# A nanobody against a helix-turn-helix domain protein

The starting design was a 115-residue nanobody, a single antibody domain with the binding loops CDR1, CDR2 and CDR3. Its target was a helix-turn-helix domain protein, and modelling found no convincing way for it to sit there. All structures and binding effects here were predicted by computer, not measured in a lab.

The target, possibly one domain of the full protein: MDKEIFVQNIKIYCALKGVKPTVACRESGVGTSFISDINRGQIPSVAKVQQLAQYLGCTVSDLLGETKAADQPAGSQDMFMELYKSLPPDRQLKAYLELLNLRGKE

The starting binder: QVQLVESGGALVQPGGSLRLSCAASGFTSGDWIERWYRQAPGKEREWVAGMIKGFSASSYEDSVKGRFTISRDDARNTVYLQMNSLKPEDTAVYYCNVEDEEDYWGQGTQVTVSS

Predicted structure:
């Protein structure tokens, strides 16, 4: 699990619901330290990830992001995805956020 | 000044469908988060659905998932909420919300689901 992408997706879906991440963690029942524990390297239980996804109105797959696509049936690989996957995790996240920002500026 | 105007609220029978529209004017550029909320009489306003302008990600409150769809028409600068399989508990005033650097709200449109 890529923790930076997971935490960033939590923030995205919190924004879609209009709640702060700390509020989402408290109200979903996963605990207010959930994100800080993950940032410290703890792997969350599947049950807690499911609780948070249900609260946010999305799926576990939505929270895990596109980097987990290595476990899904693959379509044809393209050059963009090869370059993207070759980046360190922090740069993958930065690239994803920049693409999201550009799409939102139409 | 940004203005949001909802329309499409009506009286419908259970199992019916309705499409709400939220026409937007005066928007500034930026990443926009677009949401629908609803408020039943005597209850707090609750979130229904959300999306980010220009991005395909969306999310839904659990009780409406599979029945409601949020979408937008960029040419008309309009956000929609398609509501199918309506139930009496969907009765509420529905509000459009847009967030960029500030929150903007519409006046609301009444949806009543009753036989």
């Amino acid at each position: 699990m890529d923790k930076e992408i997971f935490v960033q997706n939590i923030k995205i879906y919190c924004a879609l619901k209009g709640v702060k991440p700390t509020v989402a963690c408290r109200e979903s029942g996963v605990g207010t330290s959930f994100i800080s524990d993950i940032n410290r390297g703890q792997i969350p239980s599947v049950a807690k990830v499911q609780q948070l996804a249900q609260y946010l109105g999305c799926t576990v797959s939505d929270l895990l992001g596109e980097t987990k696509a290595a476990d899904q049936p693959a379509g044809s690989q393209d050059m963009f995805m090869e370059l993207y996957k070759s980046l360190p995790p922090d740069r993958q996240l930065k690239a994803y956020l920049e693409l999201l920002n550009l799409r939102g500026k139409e | 000044q940004v203005q949001l105007v909802e329309s499409g609220g009506a009286l419908v029978q259970p199992g019916g469908s309705l499409r709400l529209s939220c026409a937007a004017s005066g928007f500034t550029s930026g990443d926009w988060i677009e949401r629908w909320y609803r408020q039943a009489p005597g209850k707090e306003r609750e979130w229904v659905a959300g999306m980010i302008k220009g991005f395909s990600a969306s999310s839904y409150e659990d009780s409406v998932k599979g029945r409601f769809t949020i979408s937008r028409d960029d040419a008309r600068n309009t956000v929609y909420l398609q509501m199918n399989s309506l139930k009496p508990e969907d009765t509420a005033v529905y509000y459009c919300n847009v967030e960029d650097e500030e929150d903007y709200w519409g006046q609301g449109t009444q949806v009543t689901v009753s036989s």

Residues are numbered sequentially along each chain, not by an antibody scheme. Each mutant was made from, and compared with, the best design so far, called the parent sequence.

## The CDR1 and CDR2 loops

The first mutant carried A57R in CDR2. Without a reliable starting pose, the alanine had no contacts to assign. Following A57R, the binder was predicted to bind more strongly, and this became the parent sequence. A defined pose appeared, with R57 hydrogen-bonding to target N9 and packing on target I12. Arginine probably suited this helix because its long stem can lie on a hydrophobic side chain while its tip reaches a polar one.

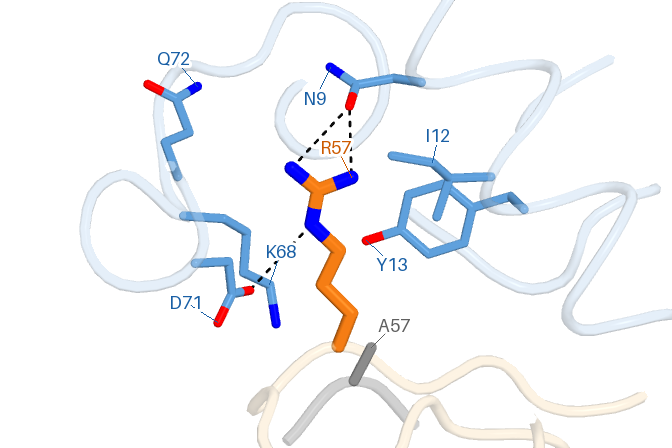
A57R near target N9, I12 and Y13, with the old side chain gray, the new one orange and target residues blue. Dashes in these pictures mark polar contacts in a single prediction; only those that persist from model to model count as bonds in the text.

D31N altered a CDR1 aspartate that packed against target L97 and N101 and hydrogen-bonded to the backbone of target E98. This change left predicted binding about as it was and was not kept. The pose shifted, N31 found no steady partner, and binder F55 came off target L100. These contacts near the target's C-terminus were apparently dispensable.

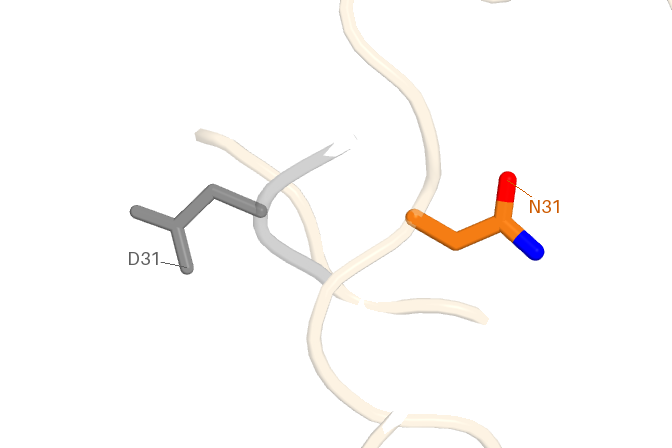
D31N, with the old binder laid onto the new pose and no target residue close enough to draw.

G54S replaced a CDR2 glycine that had no lasting contact with the target. Where G54S was made, predicted affinity climbed, and the serine joined the parent sequence. It made no lasting contact either, while the pose moved and binder F55 again left target L100. The contacts do not explain the gain, though serine may have restrained a flexible loop.

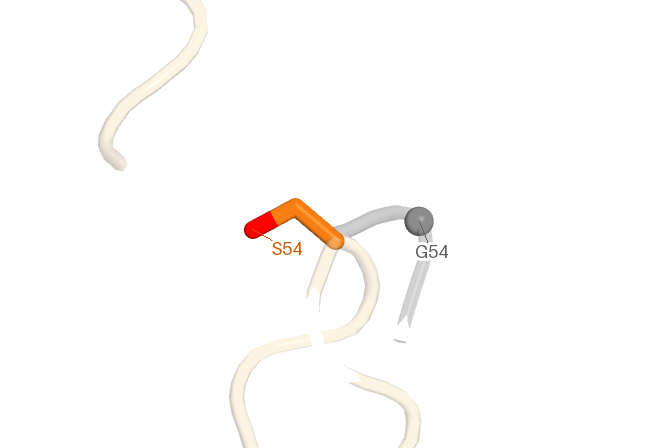
G54S, with no target residue close enough to draw.

The next mutant combined I33Y, S58F and S59W. In the parent sequence, I33 rested on target A15 and L16, S58 grazed target Y13 and L16, and S59 lay against target Y13 and G57. Following these changes, the binder was predicted to bind far more weakly, and they were dropped. No reliable pose remained. The aromatic rings may have crowded a close-fitting surface, but none can be blamed individually.

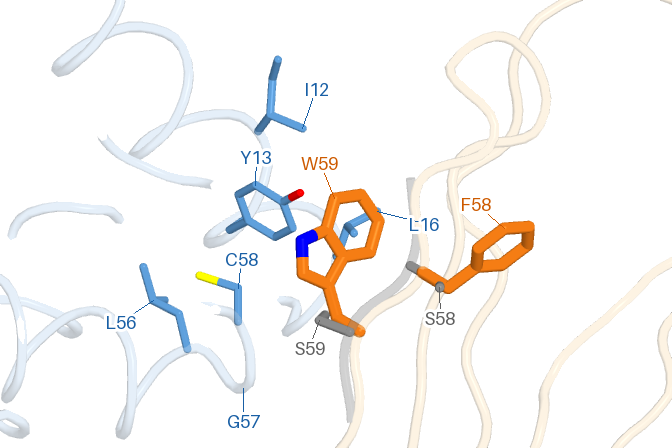
S58F and S59W laid onto the parent pose, near target Y13, L16 and G57.

S58T then changed only the serine that grazed target Y13 and L16. It left predicted binding essentially unchanged, so the parent sequence stayed. Although the pose shifted, threonine brushed the same residues just as lightly, suggesting room for an extra methyl group but little to gain from it.

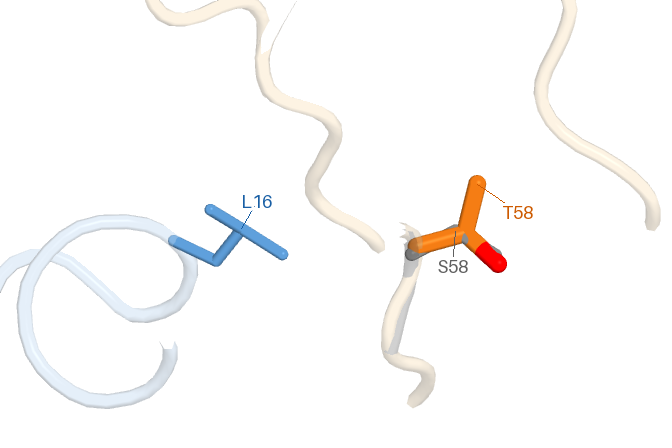
S58T beside target L16, with the old binder laid onto the new pose.

K53S shortened a CDR2 lysine with no steady target partner. Where K53S was made, predicted affinity slipped, and the lysine was retained. The pose moved and the serine had no partner either, so direct contacts offer no explanation. Lysine may have contributed through its charge or the shape of the loop.

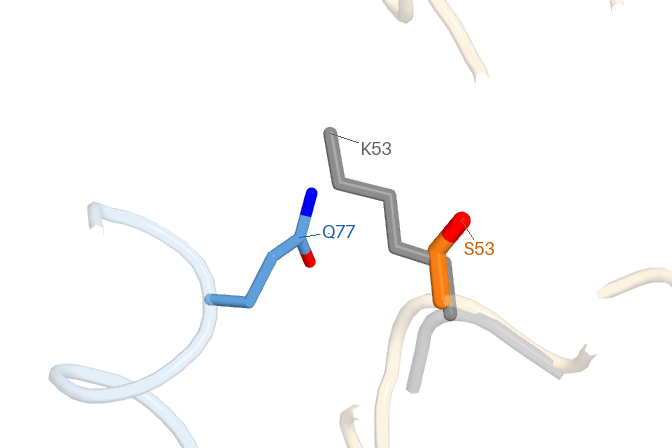
K53S near target Q77, with the old binder laid onto the new pose.

## Along the target helix from N9 to L16

R57I replaced the arginine that hydrogen-bonded to target N9 and, by now, packed on both target I12 and Y13. Following R57I, the binder was predicted to bind more weakly, and the change was set aside. In a shifted pose, I57 lay against target Y13 and L16, and binder Y37 gained a hydrogen bond to the backbone of target K17. These contacts apparently could not make up for those lost with N9 and I12.

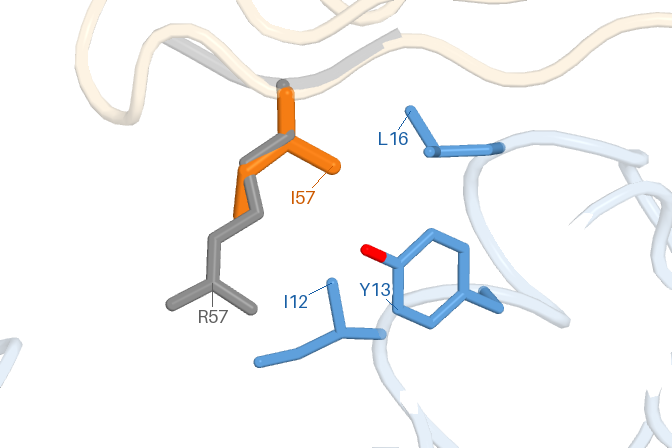
R57I among target I12, Y13 and L16, with the old binder laid onto the new pose.

R57L put leucine in place of the same arginine, which spanned target N9, I12 and Y13. This change greatly weakened predicted binding and was rejected. The model could no longer place the binder with confidence. Like alanine and isoleucine, leucine lacks arginine's reach and polar tip, so hydrophobic packing alone seemed insufficient. Why it fared worse than isoleucine was unclear.

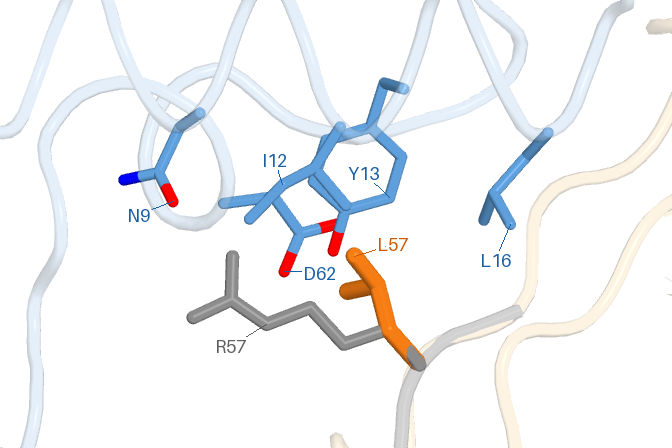
R57L laid onto the parent pose, near target N9, I12 and Y13.

I33S changed the CDR1 isoleucine resting on target A15 and L16. Where I33S was made, predicted affinity fell steeply, and isoleucine stayed. The mutant had no well-defined pose. A small, polar serine probably could not cover this hydrophobic patch of the helix.

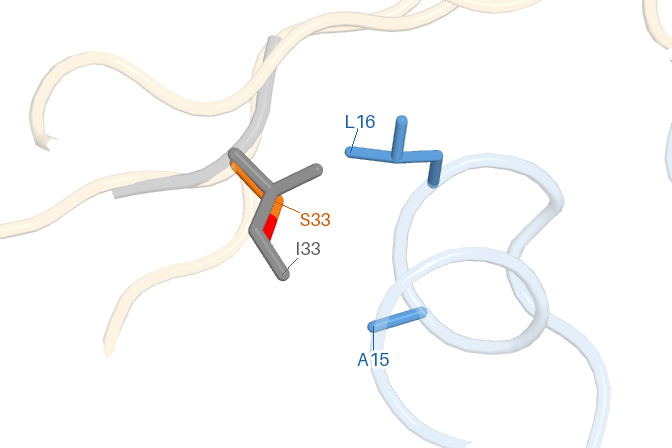
I33S laid onto the parent pose, beside target A15 and L16.

R35S, R57L and S58V came together. R35, in CDR1, hydrogen-bonded to the backbone of target A15 and L16 and packed on target G18. R57 held target N9, I12 and Y13, and S58 skimmed target Y13 and L16. Following these changes, the binder was predicted to bind far more weakly, and none was kept. The pose became uncertain, but R57L had done that alone, so the mutant said little about its companions.

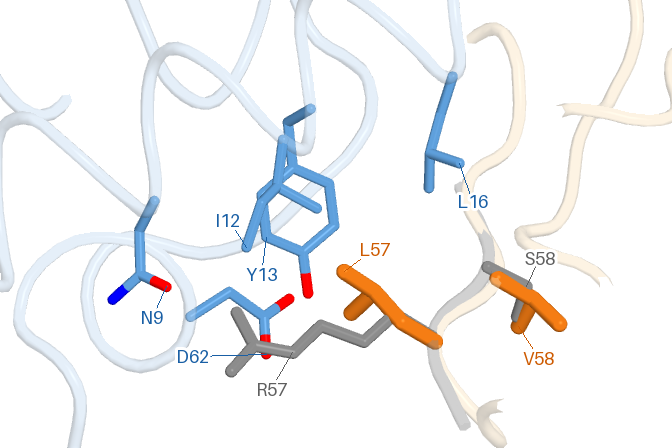
R57L and S58V laid onto the parent pose, near target N9, I12, Y13 and L16.

Another mutant joined G30N, R57I and S58T. G30 in CDR1 had no steady contact, while R57 and S58 met the target helix as before. The combination sharply weakened predicted binding and was discarded, having produced no dependable pose. Losing the arginine likely contributed, but R57I alone had cost less and S58T alone had been neutral. The extra loss could have come from G30N or from the changes interacting.

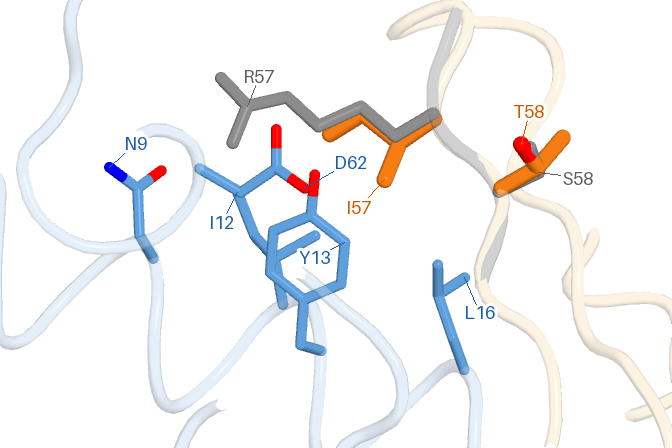
R57I and S58T laid onto the parent pose, near target N9, I12, Y13 and L16.

G50S, R57L and S58H formed the next set, all in CDR2. G50 lightly touched target L16, S58 did the same to target Y13 and L16, and R57 supplied the hydrogen bond to target N9. Where these changes were made, predicted affinity plunged, leaving the parent sequence in place. Again no clear pose emerged. R57L could account for that, so the effects of G50S and S58H remained unknown.

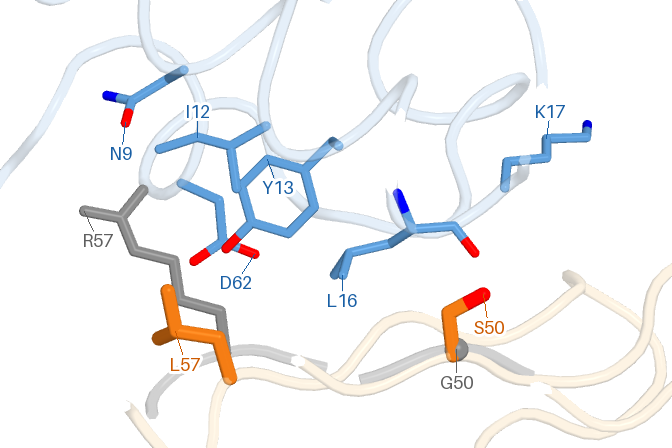
R57L and G50S laid onto the parent pose, near target N9, I12, Y13 and L16.

## The rim of the interface and the patch around L16

W32R in CDR1 was paired with F55L and S56G in CDR2. None of the old residues had a steady hold on the target at this stage. Following these changes, the binder was predicted to bind more strongly, and all three entered the parent sequence. The pose shifted and L55 settled against target I12, while R32 and G56 made no lasting contact. Leucine against isoleucine is a plausible hydrophobic gain, though no mutant isolated it.

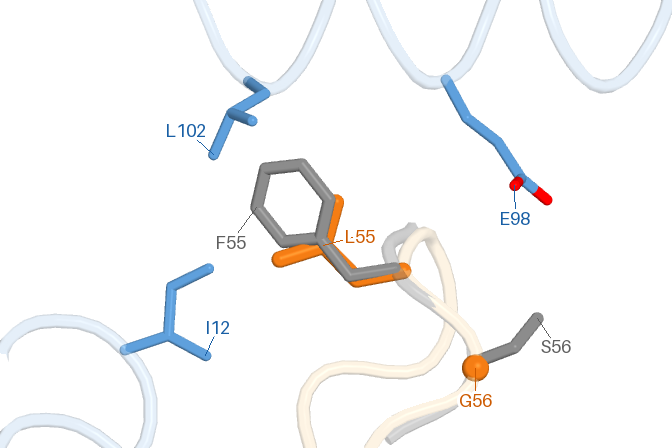
F55L and S56G near target I12, E98 and L102, with the old binder laid onto the new pose.

I33V trimmed a carbon from the side chain lying on target A15 and L16. This left predicted binding about the same, and the parent sequence kept isoleucine. V33 packed only on L16, and elsewhere binder R57 gained a salt bridge to target D71. Set beside I33S, the result suggested that a branched hydrophobic side chain mattered more here than its exact length.

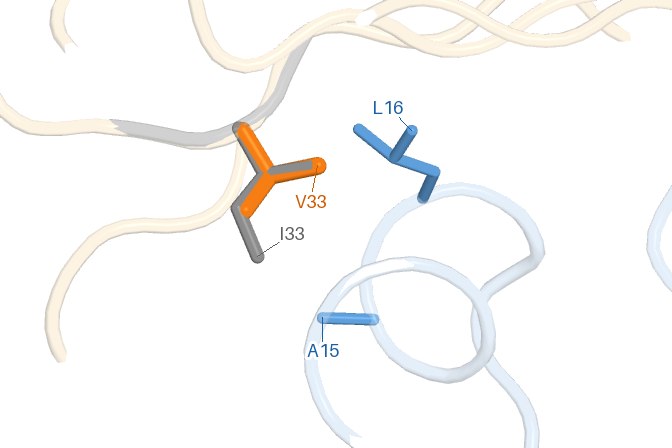
I33V beside target A15 and L16, with the old binder laid onto the new pose.

S54Q lengthened the CDR2 serine, which still had no steady target partner. Where S54Q was made, predicted affinity was roughly preserved, and the change was not adopted. Glutamine found no partner either, and binder I33 lost its packing on target L16. That both serine and glutamine served was consistent with an indirect benefit from replacing the original glycine.

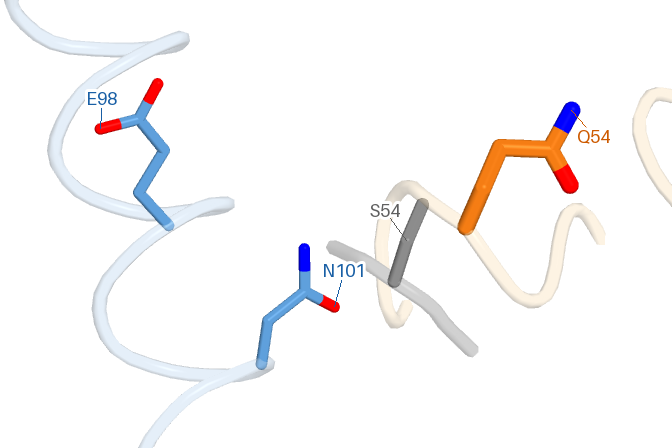
S54Q near target E98 and N101.

I52K replaced a CDR2 isoleucine packed against target L16. Following I52K, the binder was predicted to bind more strongly, and this became the parent sequence. In the shifted pose, lysine only brushed L16. Reduced packing does not explain a gain, but the rest of the binder may have seated better.

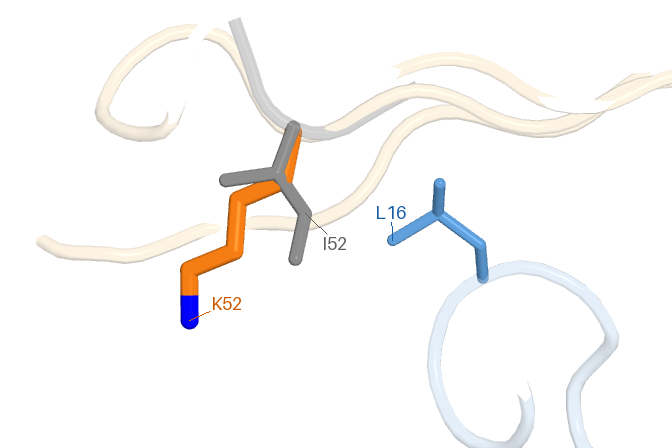
I52K beside target L16, with the old binder laid onto the new pose.

The next mutant combined E34D in CDR1 with K52I and K53S. K52 just grazed target L16, and neither E34 nor K53 had a steady contact. Together the changes weakened predicted binding and were dropped. The pose moved and I52 packed on L16 again, while D34 and S53 had no lasting partners. The loss agreed with the earlier preference for lysine at both 52 and 53, leaving the role of E34D unresolved.

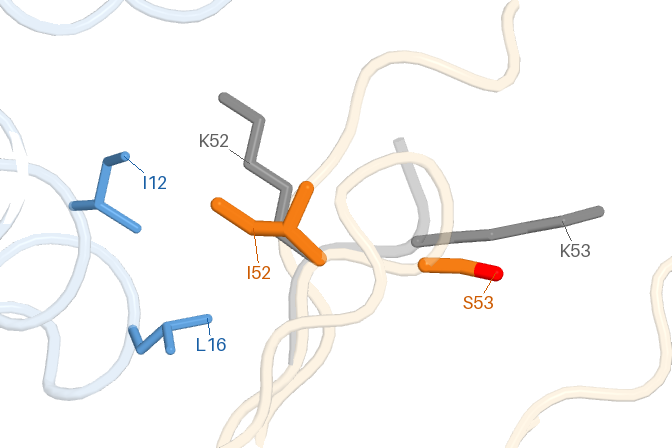
K52I and K53S near target I12 and L16, with the old binder laid onto the new pose.

## CDR3, position 58 and the end of the target helix

S58T returned alongside D100L and E101G in CDR3. S58 skimmed target Y13 and L16, and the acidic residues had no steady contacts. Where these changes were made, predicted affinity climbed, and all three joined the parent sequence. T58 touched the same residues lightly, and the binder's L100 and G101 stayed without steady partners, so contacts did not explain the gain. S58T had been neutral in an earlier parent sequence, hinting that the loss of negative charge or a reshaped CDR3 helped, but neither was tested separately.

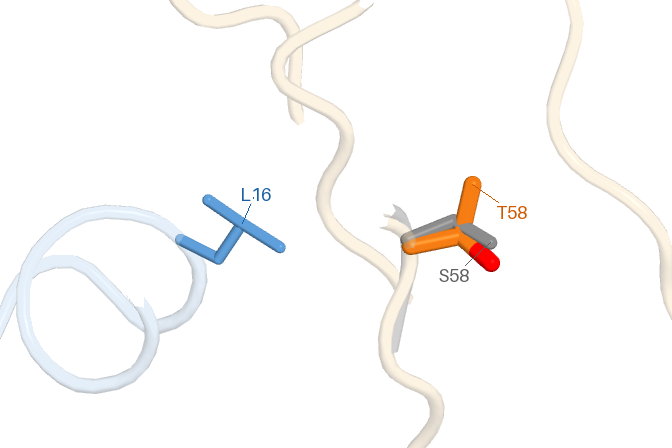
S58T beside target L16, with the old binder laid onto the new pose.

R35Y replaced the CDR1 arginine that hydrogen-bonded to the backbone of target A15 and L16 and lay against target G18. This change greatly weakened predicted binding and was rejected. No trustworthy pose was left. Backbone carbonyls at the end of a helix are good partners for arginine's positively charged tip, and a rigid, neutral tyrosine probably could not take over that role.

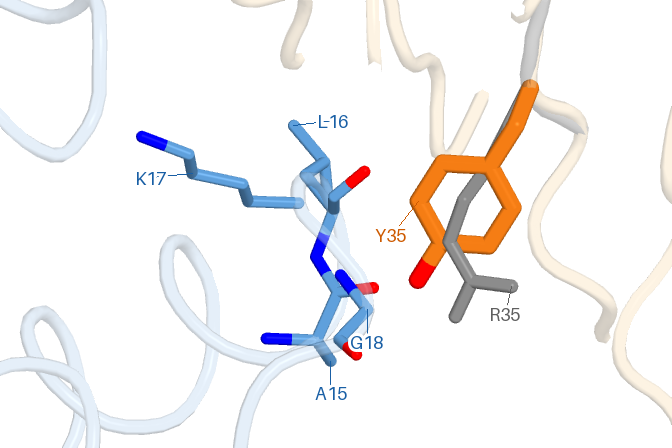
R35Y laid onto the parent pose, near target A15, L16, K17 and G18.

## The whole interface

The best design carried W32R, I52K, G54S, F55L, S56G, A57R, S58T, D100L and E101G. It was predicted to bind far better than the starting design, with a confidently modelled interface.

Its sequence: QVQLVESGGALVQPGGSLRLSCAASGFTSGDRIERWYRQAPGKEREWVAGMKKSLGRTSYEDSVKGRFTISRDDARNTVYLQMNSLKPEDTAVYYCNVELGEDYWGQGTQVTVSS

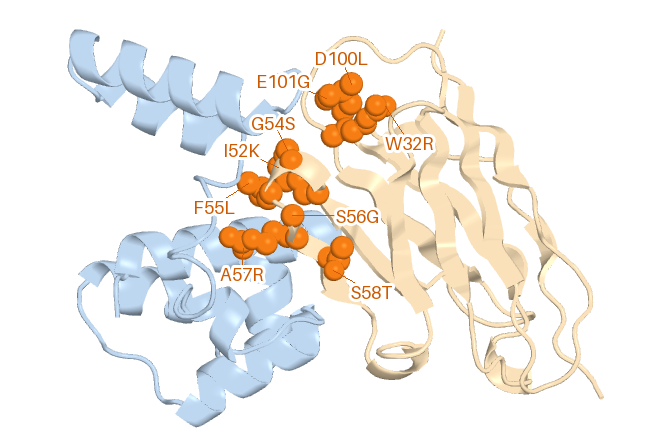
The final complex, with the target pale blue, the binder pale orange and side chains that differ from the start as orange spheres.

The predictions favor a binder that covers the target helix from N9 to K17, along with the nearby stretch from Q54 to G57. The clearest preferences are for arginine at binder position 57, bonding to target N9 and lying across I12 and Y13, and at position 35, bonding to the target backbone at A15 and L16. Position 33 favors isoleucine or valine against the A15 and L16 patch, and binder L55 adds hydrophobic cover on target I12.

The framework also carries part of the modelled interface, though these residues were never varied. Binder W47 hydrogen-bonds to the backbone of target L16 and packs on target L16, K17, L56 and G57. Binder Y60 makes a backbone-to-backbone hydrogen bond with target G57, and binder D62 hydrogen-bonds to target Q54. Beside them, the binder's small S59 fits against target Y13 and G57.

At the binder's rim, the predictions favor lysine at 52 and 53, serine or glutamine at 54, and serine or threonine at 58, with a possible benefit from a less acidic CDR3. They argue against aliphatic replacements for R57, tyrosine at 35, serine at 33, and aromatic rings at 33, 58 and 59 together.